The target is a DUF3168 domain-containing protein from Oceanibaculum, or possibly one domain of it: MEQALAAWLLAQLPVAAILGARLYPLVLPQEGQLPAATYQRIGADIEYDLDGPAGLERPLVQIDCWGSSFADARGLAGAIRDALHGYAGPMGDVTVQRIIIEREADEYEAETQLYRCGADYRISVST

The starting design is an 84-residue helical minibinder: QLINLSKEEIDYIQAFANIVLYLAERIKDKEEKKKLIEEASKYLKEFLEEAESNPSASAARKRLGKFLAKAEEIIEEYAEAAKQ

The predicted pose of the binder on its target:
């Protein structure tokens, strides 16, 4: 799922116009260019999505947008949100039924001296 | 997946996407605009898939040349529609 999402995002022109191809799983590469984004499937607790029918899954994917300025990080996050919000259709080998943003948070990470604009996307998929 | 593209390749992807969006914004015919966006997105997807499957430096130089040629072709094809 996450890999299909990543490939799909990189082909969206408004996203590519800002991101290029700087989309990475989990962590940013050292000395990488910005703005860039990371993605990860999150599930700190095992919670059952028992309201889905057979063949329906609802992964939660965290996408963090990183920039050396807030405007860069926010601009990238906005482009990604615009691409994903309300999308339904093919994504790799799966069909996306709906995407909901469950959480958004912006912050400055003092340890890295980077701005982070993060969002959690609930993606309902059928296979 | 990690796509290890050179800075040059990333810069060209950004430039291509920006030029395509600029052209699309100026095209008044909705069908033509949609056609441009779909063709450009499809080609970008194909480029990224090729880069992932063959990461050698020799292959990278060749696919960049193909990318530039195709990008120019798409831009030229839709440039007149963008003028009206």

The site is a largely nonpolar, helical stretch of the target that includes Leu10, Ala11, Leu13, Ala16 and Ala17, bordered by a loop carrying Gly20, Ala21 and Arg22. The starting binder lays its first two helices against this surface. All structures and binding effects here come from computation, and none has been measured.

## Variant 1: I13R

Does I13R help or hurt binding to the target?

Result: It is predicted to hurt badly. Ile13, on the binder's first helix, rests against the target's Gly20, while the arginine variant has no reliable docking position. Glycine leaves the target's backbone exposed for a nonpolar side chain to lie on, and a long, charged one probably fits there poorly.

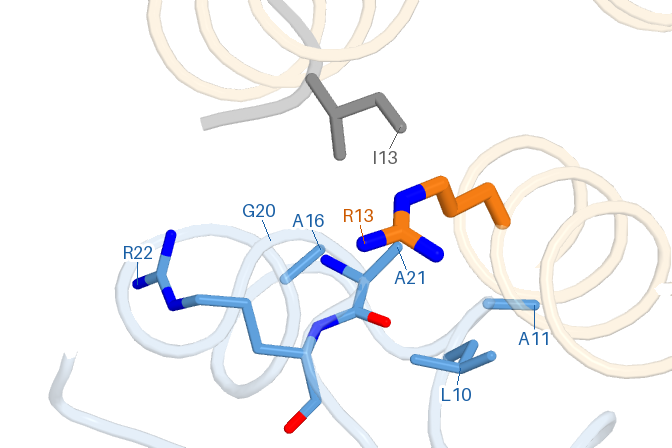
I13R overlaid on the earlier pose near target Gly20, Ala21 and Arg22, with the old side chain gray, the new one orange and target residues blue. Dashes in these pictures mark polar contacts in a single prediction; some don't hold up in repeat predictions, and the text doesn't count them.

## Variant 2: Q14M/A40T

Is Q14M/A40T bad news for binding?

Result: Yes, the prediction is much worse, and no dependable pose emerges. The binder's Gln14 hydrogen-bonds to the target's Arg22 and to the backbone of its Ala17 and Ile18, which methionine cannot replicate. On the second helix, threonine adds bulk where Ala40 meets the target's Leu13. Either change could be responsible.

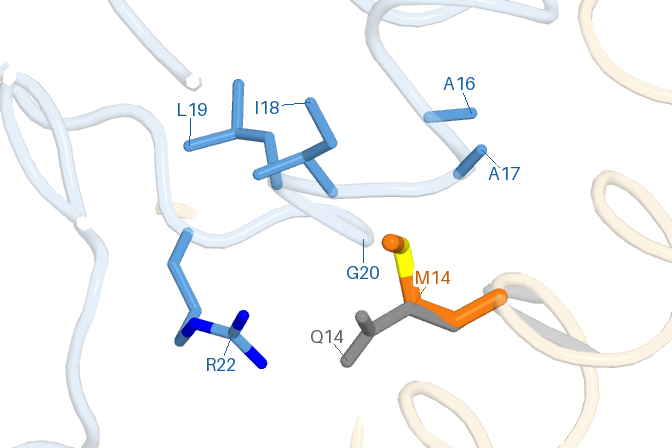
Q14M overlaid on the earlier pose, near target Ala17, Ile18 and Arg22.

## Variant 3: L2I/L48K

How would binding shift if the binder took on L2I/L48K?

Result: It would likely weaken. The binder docks differently, and Lys48 does not keep the contact that Leu48 has with the target's Leu10. Position 2 makes no lasting contact before or after. Putting a charge in place of a leucine-to-leucine contact is the likelier cause, though the mutations are not separated.

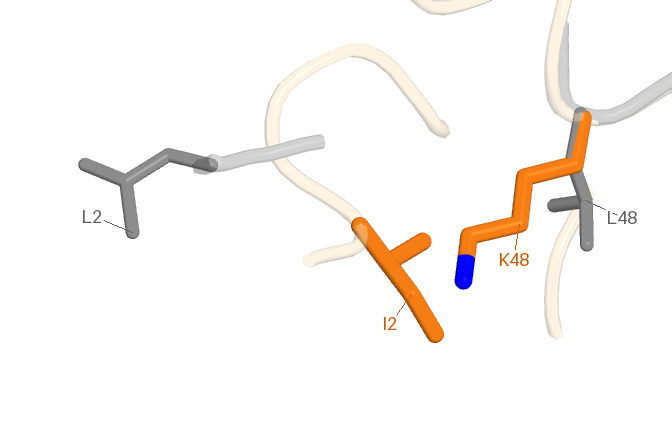
L2I/L48K with the old binder overlaid on the new pose, and no target residue near enough to draw.

## Variant 4: L44F

Does L44F gain or lose affinity compared with the running best?

Result: It loses a great deal of predicted affinity. Leu44, on the binder's second helix, sits against the target's Ala11, and with phenylalanine the complex cannot be modelled with confidence. Both side chains are hydrophobic, so shape is the probable issue: a rigid ring may not fit where leucine does.

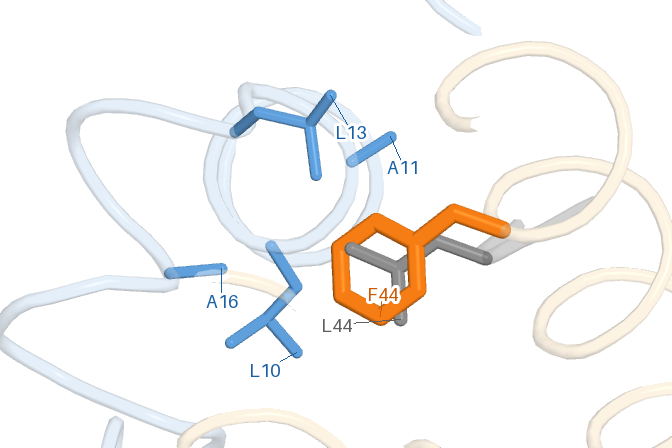
L44F beside target Leu10, Ala11, Leu13 and Ala16.

## Variant 5: N18R

Does N18R help or hurt the binder's hold on the target?

Result: It is predicted to help. Like Asn18 before it, the binder's Arg18 touches the target's Ala17 and hydrogen-bonds to its backbone, while the binder's Gln14 loses contact with the target's Gly20. Arginine's longer reach may give the bond a better geometry, but the contacts alone do not explain the gain. N18R is carried forward into the new running best.

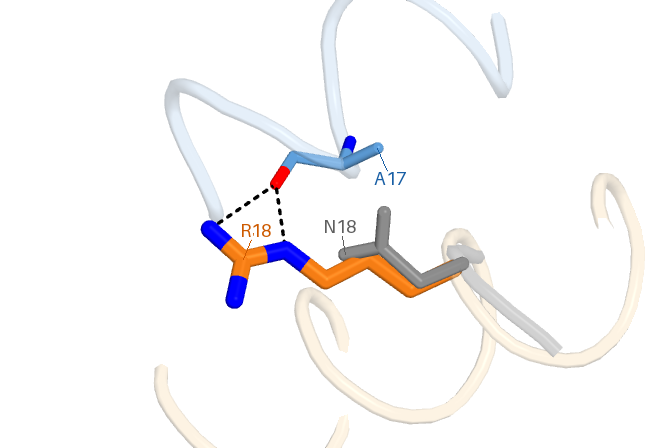
N18R next to target Ala17.

## Variant 6: Q14G

Is Q14G bad news for the interaction?

Result: Yes, modelled binding falls sharply. The binder's Gly14 only grazes the target's Ala16, Ala17 and Gly20, and glutamine's hydrogen bonds to the target backbone and Arg22 are gone. A new contact between binder Leu2 and target Leu10 does not compensate. This single mutation shows that Gln14 matters, probably through those bonds, although glycine can also loosen a helix.

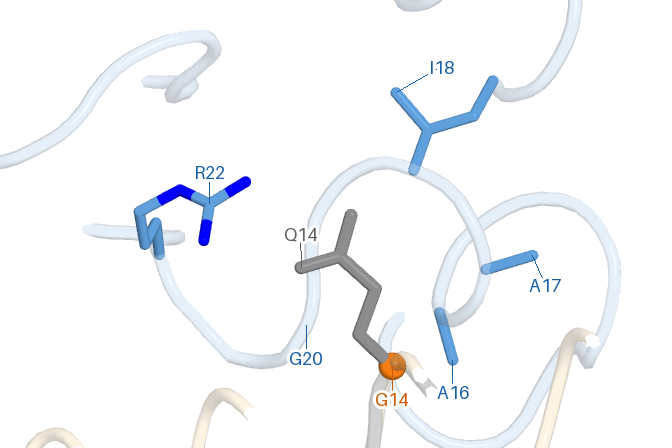
Q14G facing target Ala17, Ile18, Gly20 and Arg22.

## Variant 7: Q1R/A17L

What would Q1R/A17L do to binding?

Result: It would likely weaken it greatly, and the variant finds no convincing pose. The binder's Gln1 has no regular partner on the target, whereas its Ala17 nestles against the target's Leu13, Ala16 and Ala17. Crowding by leucine is the natural suspect, though Q1R cannot be cleared.

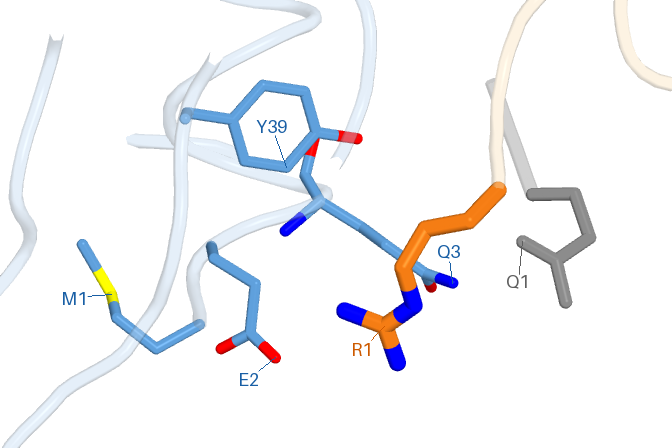
Q1R overlaid on the earlier pose, near target Met1, Glu2, Gln3 and Tyr39.

## Variant 8: K7E

Does K7E gain or lose affinity against the running best?

Result: Neither; predicted affinity is about the same. Position 7, on the binder's first helix, touches the target's Gln33 as either lysine or glutamate. Tolerance of a charge reversal suggests that this contact is peripheral. The running best keeps Lys7.

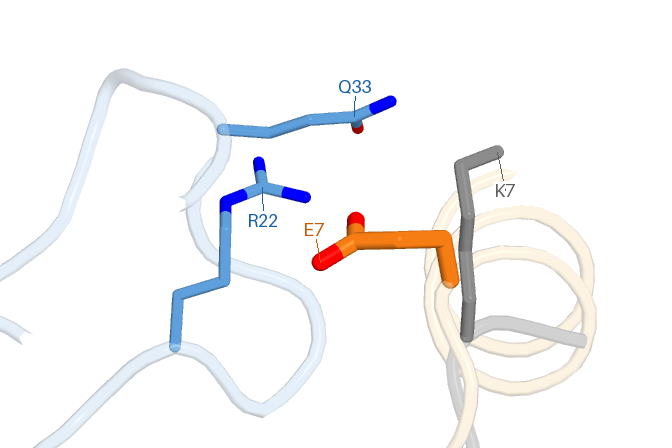
K7E near target Arg22 and Gln33.

## Variant 9: Q14E/L48W

Does Q14E/L48W help or hurt binding?

Result: It is expected to hurt. The binder's Glu14 forms a salt bridge with the target's Arg22 but gives up the bonds to the backbone of target Ala17 and Ile18. Unlike glutamine, a charged glutamate has no side-chain hydrogen to donate to a carbonyl.

Trp48 touches the target's Leu10 and Ala21 and hydrogen-bonds to the Leu10 backbone. Elsewhere, binder Leu2 reaches target Ala6, and binder Ser41 loses its bond to the backbone of target Ala11. The new contacts apparently do not repay the losses, but neither mutation can be blamed alone.

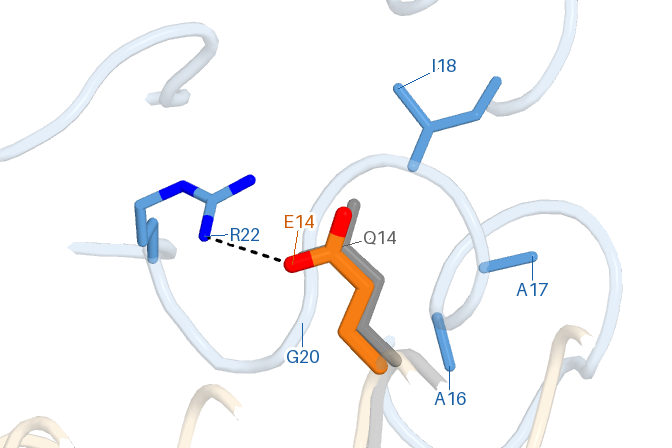
Q14E near target Ala17, Ile18 and Arg22.

## Variant 10: L44A/A57P

Is L44A/A57P bad news for binding?

Result: Yes, the computed effect is severe, with no trustworthy pose. Alanine removes most of the side chain that the binder's Leu44 lays on the target's Ala11. Together with L44F, this suggests that leucine is a close fit. However, a proline at position 57, which has no stable target contact, could also disturb the binder's third helix.

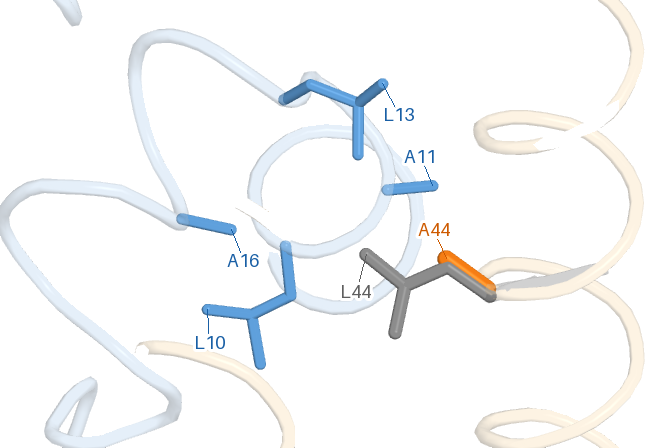
L44A beside target Leu10, Ala11, Leu13 and Ala16.

## Variant 11: A17V/S41R

How would binding respond to A17V/S41R?

Result: It would probably weaken a great deal, and no clear pose is found. Valine enlarges the binder's Ala17 in its snug spot by the target's Leu13, Ala16 and Ala17. Arginine replaces the binder's Ser41, which bonds to the backbone of target Ala11. Both enlargements of position 17 fare badly, hinting at limited room, but each comes with a second mutation.

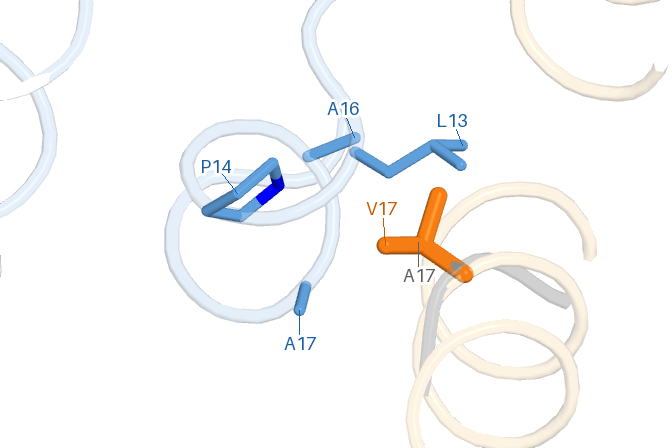
A17V overlaid on the earlier pose, near target Leu13, Pro14, Ala16 and Ala17.

## Variant 12: K45L/E52Y

Does K45L/E52Y gain or lose affinity compared with the running best?

Result: It gains predicted affinity. On the binder's second helix, Lys45 only brushes the target's Ala11, and Glu52 has no lasting contact. Leu45 now covers the target's Ala7 and Ala11, while Tyr52 lies against its Gln3, Ala6 and Ala7. The binder's Leu48 also picks up target Ala7 and Ala11, and its Gln14 regains target Gly20.

An alanine-rich surface offers little to charged side chains, so covering it with leucine and an aromatic ring plausibly explains the gain. The mutations share the credit, and both join the running best.

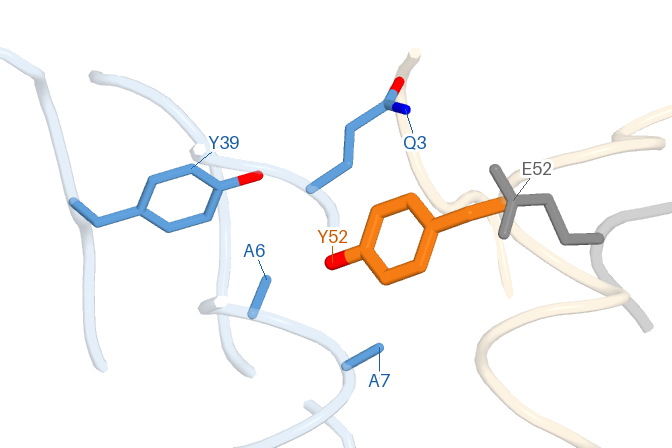
E52Y near target Gln3, Ala6, Ala7 and Tyr39.

## Variant 13: I10D/S41E

Does I10D/S41E help or hurt binding?

Result: It is predicted to help. The binder's Ile10 simply rests on the target's Gly20, Ala21 and Arg22. Asp10 instead forms a salt bridge with that arginine and a hydrogen bond to the Ala21 backbone. The binder's Glu41 trades serine's bond to the backbone of target Ala11 for one to that of Leu13, which it also leans against. Binder Asn4 and Leu5 gain contacts with target Tyr24 and Ala21, respectively.

Unlike Q14E, this pairs an acid with the target's Arg22 while keeping the binder's Gln14, which may be why it fares better. The two mutations are not tested apart, and both are carried forward.

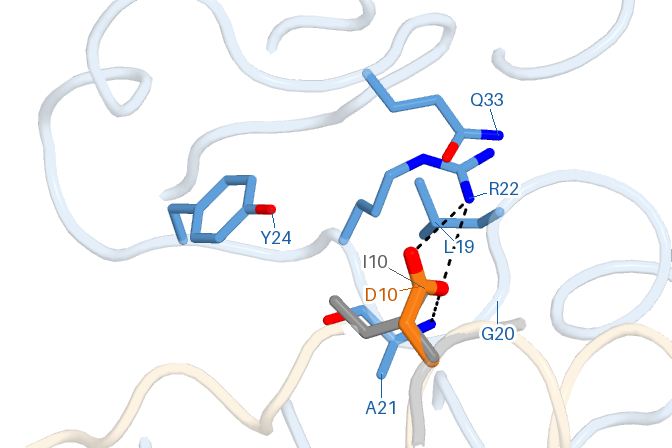
I10D beside target Gly20, Ala21, Arg22 and Tyr24.

## Variant 14: L2H/K83A

Is L2H/K83A bad news for binding?

Result: No, it is neither good nor bad in the prediction. The binder's His2 touches the target's Pro25, as Leu2 does in the running best, and position 83 on the third helix stays out of steady contact. A backbone hydrogen bond from binder Tyr52 to target Gln3 disappears at no evident cost. Neither mutation is kept.

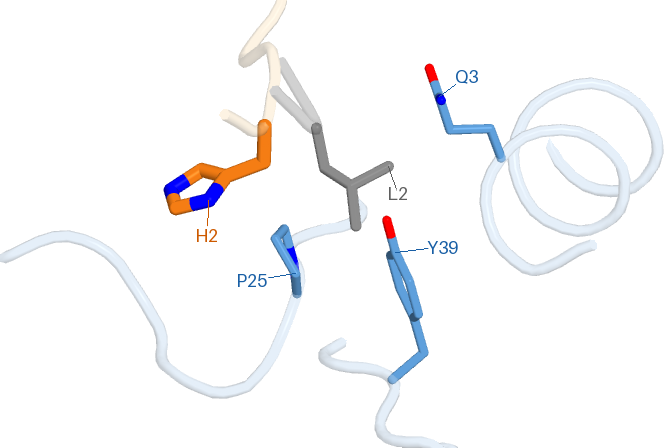
L2H near target Gln3, Pro25 and Tyr39.

## Variant 15: K7N

How would binding shift with K7N?

Result: It would probably not shift. The binder's Lys7 by now only skims the target's Gln33, and asparagine has no persistent contact. The bond between binder Tyr52 and target Gln3 again drops out. As with K7E, position 7 seems to contribute little, and lysine stays.

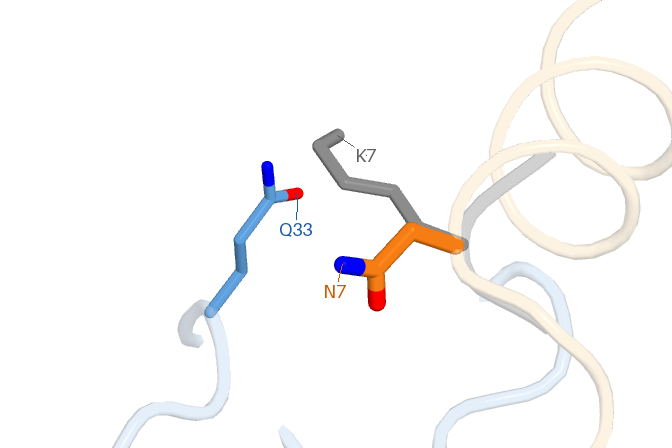
K7N near target Gln33.

## Variant 16: L48I

Does L48I gain or lose affinity against the running best?

Result: Neither; modelled affinity is conserved. The binder's Ile48 covers the target's Ala7, Leu10 and Ala11 just as leucine does, though Tyr52 loses its bond to target Gln3. The lysine and tryptophan variants both fare worse, albeit with other mutations, so a medium-sized hydrophobic side chain seems to suit this spot. Leu48 is retained.

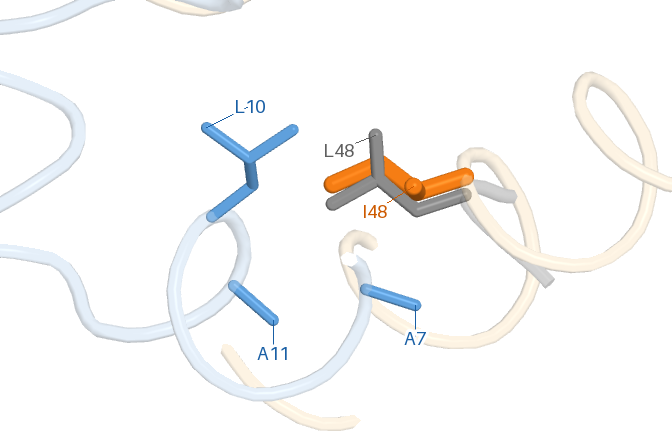
L48I against target Ala7, Leu10 and Ala11.

## Variant 17: L2H/A69K

Does L2H/A69K help or hurt binding?

Result: Neither, according to the prediction. The binder's His2 keeps the contact with the target's Pro25. Position 69, on the third helix, does not engage the target as alanine or lysine, so the added charge probably faces solvent. The running best is unchanged.

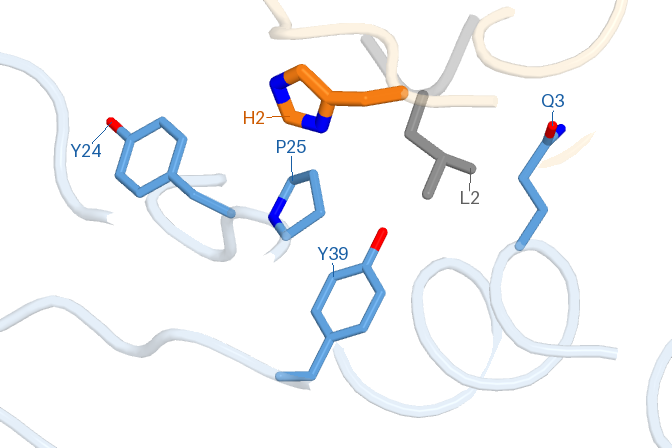
L2H near target Gln3, Tyr24, Pro25 and Tyr39.

## Variant 18: L2H

Is L2H on its own bad news for binding?

Result: No, predicted binding is essentially unchanged. Here the binder's His2 makes only glancing contact with the target's Pro25, suggesting that little depends on this loop position. Leu2 stays.

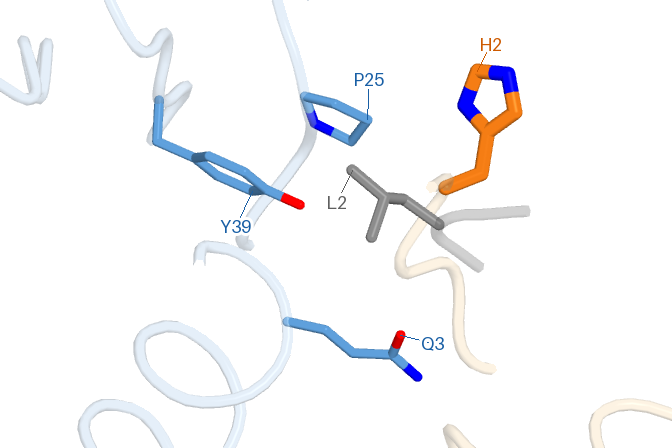
L2H beside target Gln3, Pro25 and Tyr39.

## What this target wants

The best design overall is variant 13, which carries I10D/N18R/S41E/K45L/E52Y. Its interface is modelled with confidence, and it is predicted to bind far better than the starting design.

Its sequence is: QLINLSKEEDDYIQAFARIVLYLAERIKDKEEKKKLIEEAEKYLLEFLEEAYSNPSASAARKRLGKFLAKAEEIIEEYAEAAKQ

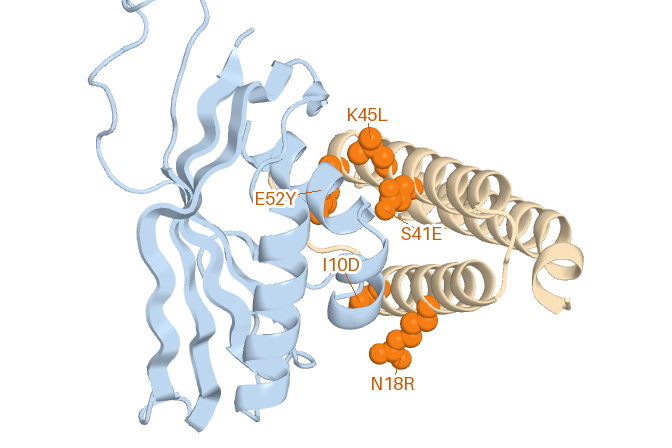
The final complex, with the target pale blue, the binder pale orange and side chains that differ from the start as orange spheres.

On the binder's first helix, the predictions favor polar groups matched to the target's backbone and Arg22. Gln14 bonds to both, Arg18 bonds to the backbone of target Ala17, and Asp10, introduced together with Glu41, supplies the salt bridge. Among these polar residues, they favor nonpolar Ile13 over the target's Gly20 and probably a small alanine at binder position 17.

On the second helix, they favor hydrophobic coverage of the target's Ala7, Leu10 and Ala11: leucine at 44 and 45, and leucine or isoleucine at 48. Tyr52 extends that coverage toward the target's Gln3 and Ala6, while the binder's Ala40 and Glu41 meet target Leu13. Binder positions 2, 7, 69 and 83 tolerate the changes tried.

The clearest things to avoid are arginine at binder position 13, glycine at 14 and phenylalanine at 44. Paired mutations also caution against other replacements of Gln14, enlarging Ala17, shrinking Leu44, or placing a charge or a large ring at 48.